Designing a minibinder for an Enterococcus Nudix hydrolase

The binder covers a broad surface of the target, a Nudix hydrolase domain-containing protein from Enterococcus: a helical stretch rich in aromatic and aliphatic side chains, an exposed strand, and nearby loops. Every structure here, and every gain, loss or tie, is computed rather than measured.

Target sequence: MEVKSFLVLIKKEETYAESSEKMKKAYAIIIRNGLILLVRRPGLPIWELPGGELFHDENERNGMKRLISEDLGLLSDIQDLIGIYTKEYMDDLTYVYKAKEVETQPQKPINSPVYSAANFFDIHNPPLNIHPDQKQQIKDYLSGNYPVRTRLKTWKWLFRLKKYIQLKRSSEE

Starting binder, with 82 residues and three helices: EELTEEEFIKKIAAMLLSALEVLSEVAKAEDAEGGFAEGGEAKPPEYTEEQKEQLPFVYLAYDLLPPETVEIIKEALREAIQ

Co-folded model of the target and the binder:
């Protein structure tokens, strides 16, 4: 009973989420001296592109510029759209942009109120602890064939594990 | 032998927990070297064979983490395995 009821609940929630307004996110590819900027958040041992959630009614390019300014302290021009990504079993809509630091100000050290680390990496040899979705987004940038519109794969068992944990923690004794 | 769905989910949780333990070691070393650099190239470490096998699963924790720390996620996975 528990497993079958759990699976029905997951499918119902997936259907509801697909009919709901998706959460919007934006991430930036920022290059200095041929190197790509990657960041880490506190408590998350994963490198990622800088970015985050957009406000509900926010223009995506303005939101990207805002996030770069607020989270990295950088002034930028938002250039090419690299792609728009959705993900299986997730309620998200992700924009990835190439962003260029404005040249009228000297480059400065990254100082961030939200990130615990920020480093520049060889774009062809990123760390292994980077999310595959963002690895694909970087690959799309390197291909020169953009913008793309892609539905990224999700391992359905991760989604089921997440729901299993939530159900187990919510009280069953 | 055939696994129930629950047994399979627990096996996945165990695999992810193992990957997060390995990842925590890598991240701790990265934090010890300082978090912010200007003008310099950061280079990934030479990974052990265990790290090469485990780290690609790290993305599985990504949607579990906000706003949780990795230690809270590890605890949740330990509970799921039982």
């Amino acid at each position: 009973m528990e497993v079958k009821s759990f699976l029905v609940l997951i499918k119902k929630e997936e259907t509801y989420a697909e009919s709901s307004e998706k959460m919007k996110k934006a991430y930036a590819i920022i290059i200095r001296n041929g190197l790509i900027l990657l960041v880490r958040r506190p408590g998350l041992p994963i490198w990622e592109l800088p970015g985050g959630e957009l406000f509900h009614d926010e223009n995506e390019r303005n939101g990207m510029k805002r996030l770069i300014s607020e989270d990295l302290g950088l002034l930028s021009d938002i250039q090419d759209l690299i792609g728009i990504y959705t993900k299986e079993y997730m309620d998200d809509l992700t924009y990835v942009y190439k962003a260029k630091e404005v040249e009228t100000q000297p480059q400065k050290p990254i100082n961030s109120p939200v990130y615990s680390a920020a480093n520049f990496f060889d774009i062809h040899n990123p760390p292994l602890n980077i999310h595959p979705d963002q690895k694909q987004q970087i690959k799309d940038y390197l291909s020169g064939n953009y913008p793309v519109r892609t539905r990224l794969k999700t391992w359905k068992w991760l989604f089921r594990l997440k729901k299993y944990i939530q159900l187990k923690r919510s009280s069953e004794e | 032998e055939e696994l129930t769905e629950e047994e399979f989910i627990k096996k996945i949780a165990a695999m992810l927990l193992s990957a997060l333990e390995v990842l925590s070691e890598v991240a701790k070393a990265e934090d010890a070297e300082g978090g912010f650099a200007e003008g310099g190239e950061a280079k990934p470490p030479e990974y052990t064979e265990e790290q090469k096998e485990q780290l690609p699963f790290v993305y599985l924790a990504y949607d579990l983490l906000p706003p949780e720390t990795v230690e809270i996620i590890k605890e949740a996975l330990r509970e799921a395995i039982q």

Each mutant is built from and compared with the working design, the best so far. Its substitutions carry forward only if it does better.

Is the D31Q/E68D mutant likely to gain or lose affinity?

Prediction: Likely neither. Binder position 31, in the first helix, trades a salt bridge with target R40 for packing on S116, which may compensate. The binder's new D68 only grazes target L44.

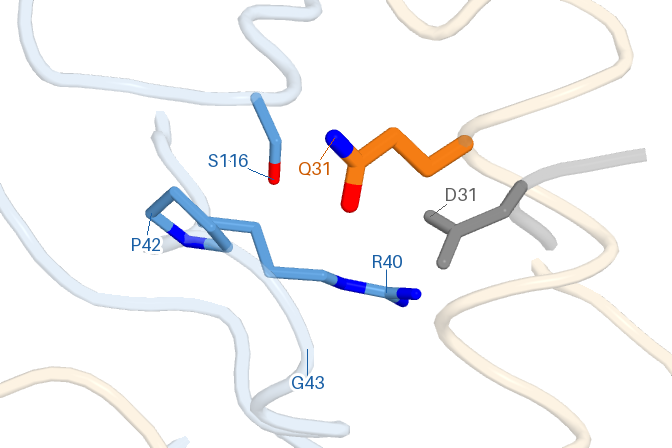
D31Q near target R40 and S116, with the old side chain gray, the new one orange and target residues blue. The close-ups each come from a single predicted structure, whose polar contacts are dashed; only those that persist from model to model count as bonds in the text.

Does E6F/Y59F disrupt association with the target?

Prediction: No, association should improve, and both substitutions are kept. Without its hydroxyl, binder residue 59 still packs against target H131 and P132 and adds I46, N129 and I130, suggesting that this site suits a nonpolar ring. Binder F6 gives up a hydrogen bond to target Y164 but lies against it and the target's V3 and F6.

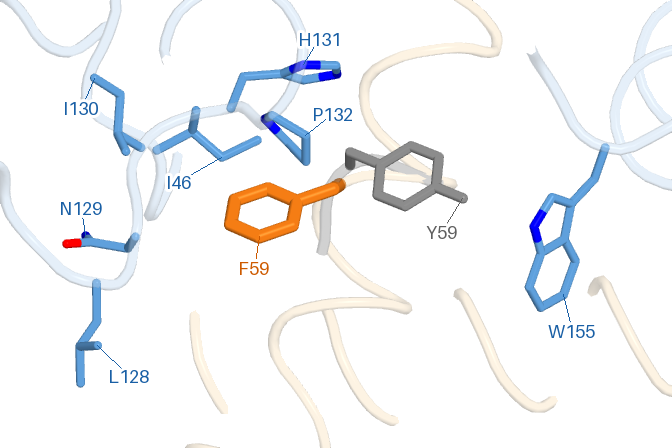
Y59F among target I46, N129, I130, H131 and P132.

Should T4S/V58I be considered a downgrade?

Prediction: No, essentially a lateral move. Binder position 4 makes no lasting contact either way, and the larger isoleucine at 58 covers the same target P45 and I46 as valine.

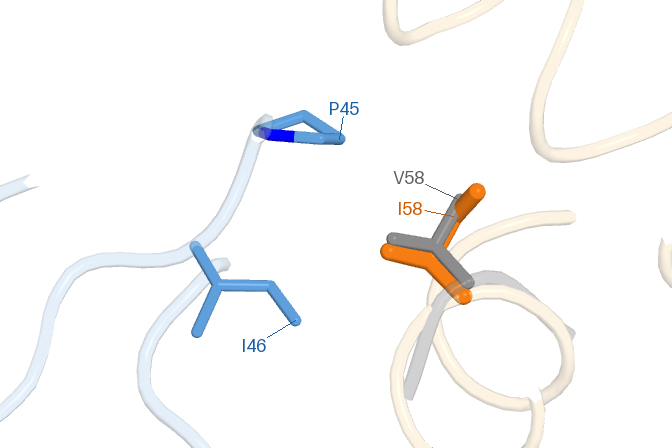
V58I beside target P45 and I46.

What happens to binding with E41V/E79L?

Prediction: It likely goes up, and this becomes the working design. Binder V41 still rests on target L35 but removes a negative charge near D122. Binder L79 replaces a backbone hydrogen bond to target K168 and a salt bridge to R169 with packing on both, and removes an acid near E172. Relief of repulsion could explain the gain.

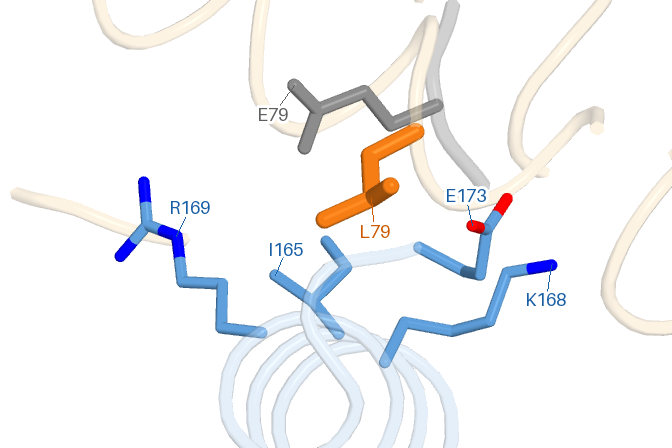
E79L near target I165, K168 and R169.

Would F8E/V70L gain or lose affinity?

Prediction: Affinity probably holds. Binder E8 lies against target W157 as phenylalanine did, so a ring seems dispensable there. Binder L70 keeps valine's contacts with target G43 and L44.

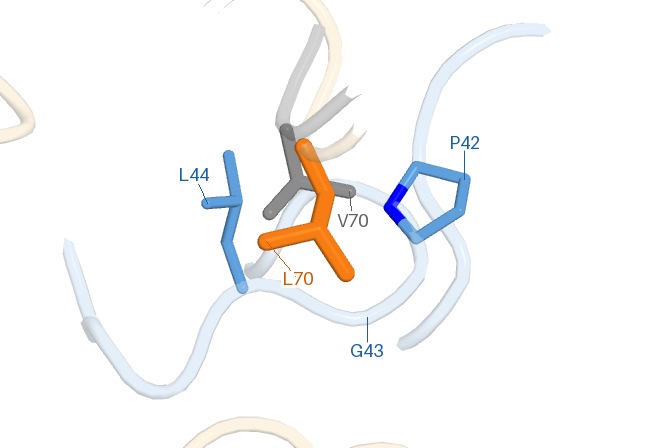
V70L beside target P42, G43 and L44.

Is association disrupted by I12Y/Y47N?

Prediction: Yes, it is expected to weaken. Binder Y12 still meets target W155 and W157, whereas shortening binder loop residue 47 removes its hydrogen bond and packing with target N129. That loss is a plausible cause, though binder I9 also leaves target W157.

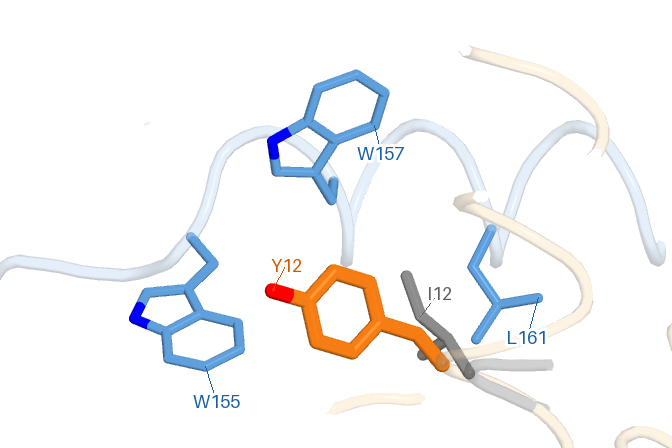
I12Y near target W155, W157 and L161.

Is P45Q/L79E a step down from the working design?

Prediction: No, a step sideways. Binder position 45 loses only a glancing contact with target N129, while E79 recovers its polar bonds to target K168 and R169. The tie hints that E41V mattered more than E79L earlier, though neither is tested alone.

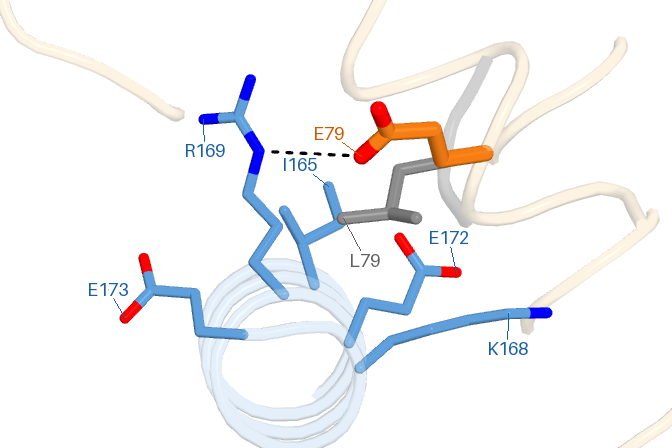
L79E near target K168, R169 and E172.

How does binding respond to L64F/I72V?

Prediction: It likely goes down. Binder L64, in the second helix, nestles among target L158, L161, K162 and I165. Phenylalanine loses L158, perhaps because a flat ring fits this helical surface less well. Binder position 72 gives up only a faint touch on target R169.

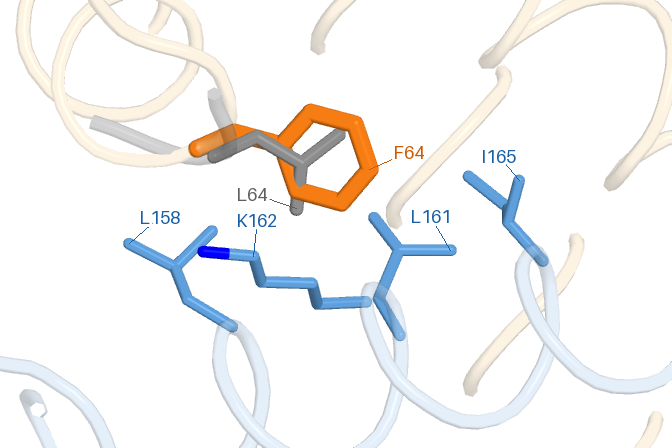
L64F among target L158, L161, K162 and I165.

Is E30Q/D63A likely to raise or lower affinity?

Prediction: Likely to lower it. Binder position 30 loses its salt bridge to target R40, and position 63 loses a salt bridge to target K87 and a hydrogen bond to H131. Charge pairing appears useful here, although the two effects cannot be separated.

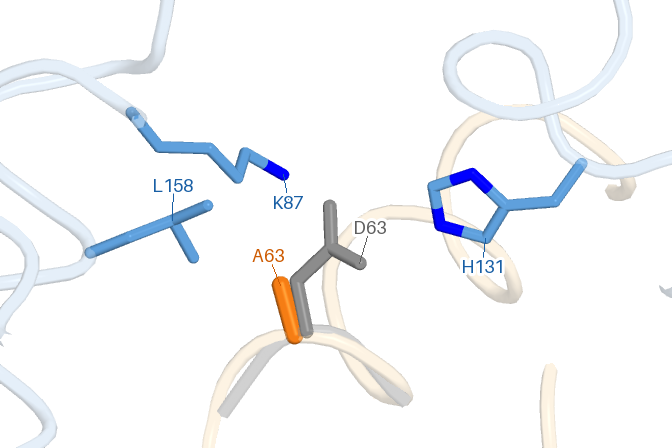
D63A near target K87, H131 and L158.

Does F6E/P67D/I72N disrupt association?

Prediction: No, modelled association strengthens, and all three are kept. Binder loop residue 67 exchanges packing on target R41 for a salt bridge with K25, despite nearby E53. The restored binder E6 hydrogen-bonds to target Y164 again, and N72 merely brushes target R169. Binder E5 and E68 also gain salt bridges to target R160 and R169, so the benefit may be shared.

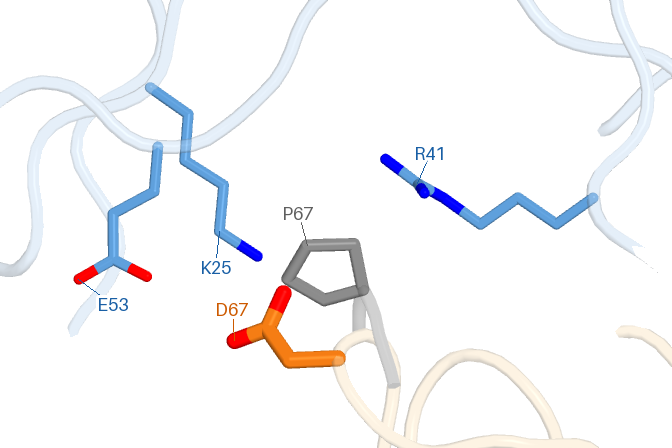
P67D near target K25, R41 and E53.

Does E6F/V70T/L79N count as a downgrade?

Prediction: Yes. Binder F6 forfeits the hydrogen bond to target Y164. Binder T70 hydrogen-bonds to the backbone of target G43 and L44 but stops packing on L44. Binder N79 swaps packing on target K168 and R169 for a backbone hydrogen bond to K168. The new bonds apparently fail to repay the losses.

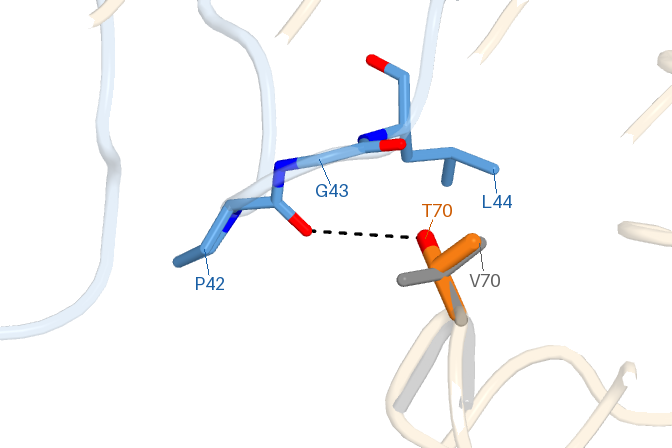
V70T beside target P42, G43 and L44.

What becomes of binding with I12M/G35V?

Prediction: It likely stays put. Binder M12 keeps target W157 but loses W155, and V35 lacks glycine's backbone hydrogen bond with target A118. The contacts do not explain why these losses are tolerated.

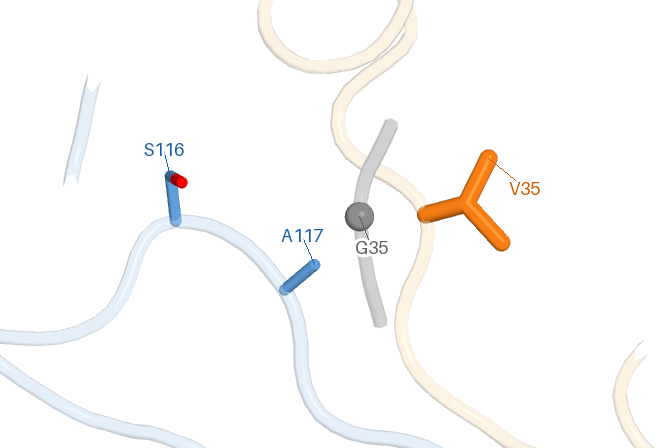
G35V beside target S116 and A117.

Should L23Y/Y47N/L77A gain or lose affinity?

Prediction: It likely loses a great deal. Binder Y23 stays on target P45, but N47 again lets go of target N129. Binder A77 drops light contacts with target L161 and I165, and might also loosen the binder's own helical packing. The contacts alone leave the size of the drop unexplained.

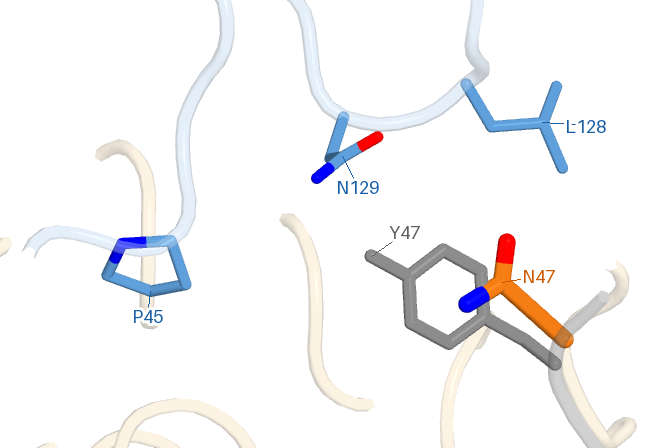
Y47N near target P45, L128 and N129.

Does Y47V/F59Q interfere with association?

Prediction: Yes, computed association suffers. Binder V47 cannot reach target N129 as tyrosine did. Binder Q59 retains target I46 and P132 but loses N129, I130 and H131. Both substitutions thus pull away from the same target loop, which probably accounts for the decline.

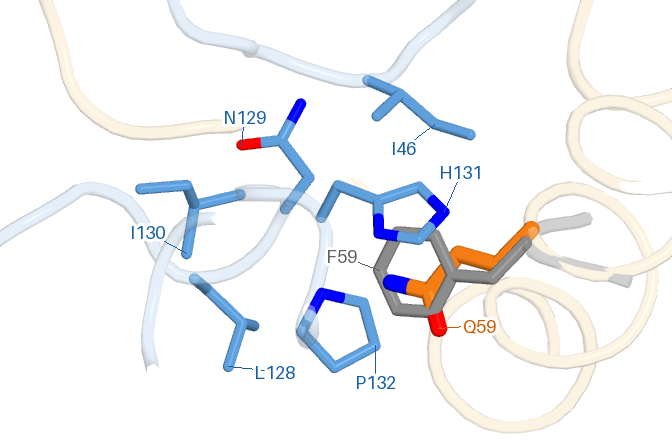
F59Q among target I46, N129, I130, H131 and P132.

Would V70L/A80V be a downgrade?

Prediction: Yes, it fares worse. Binder L70 keeps target G43 and L44, and its earlier tolerance casts suspicion on A80V. Valine adds target L161 to alanine's contacts with Y164 and I165, but binder A13 and E6 stop packing on target L161 and Y164, respectively. Extra bulk may nudge the first helix away.

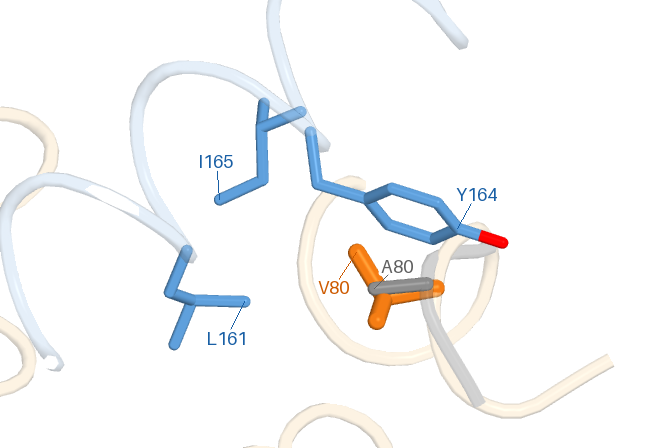
A80V near target L161, Y164 and I165.

The best design overall carries E41V, Y59F, P67D, I72N and E79L, and is predicted to be far better than the start.

Final sequence: EELTEEEFIKKIAAMLLSALEVLSEVAKAEDAEGGFAEGGVAKPPEYTEEQKEQLPFVFLAYDLLPDETVENIKEALRLAIQ

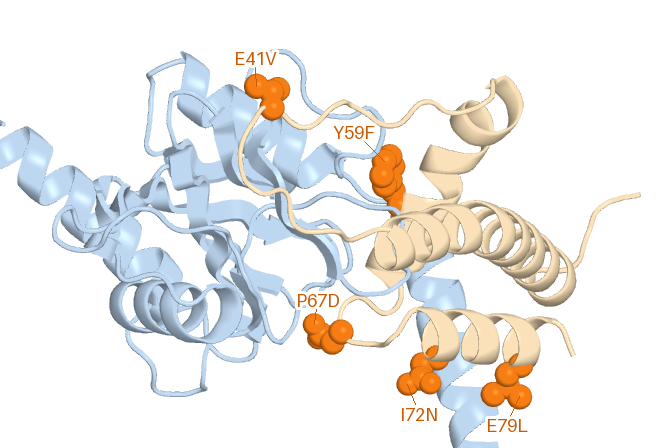
The final complex, with the target pale blue, the binder pale orange and side chains that differ from the start as orange spheres.

What, then, does this target want from a binder?

The predictions favor close-fitting nonpolar side chains along the target's W155 to I165 stretch, supplied by binder I9, I12, A13, L60, L64 and A80. At the target's N129 to P132 loop, they favor phenylalanine at binder position 59 and a hydrogen-bonding tyrosine at 47. Binder F36 and A42 hold the exposed strand through packing and backbone pairing, though neither is varied.

They also favor acids at binder positions 30, 63 and 67, facing target R40, K87 and K25, and a neutral residue at 41, near target D122. Binder positions 8, 31 and 58 appear more forgiving. Since the substitutions come in groups, these preferences are inferences, but the predictions argue against adding bulk at binder 64 or 80, replacing the rings at 47 and 59 with smaller side chains, or neutralizing 30 and 63 together.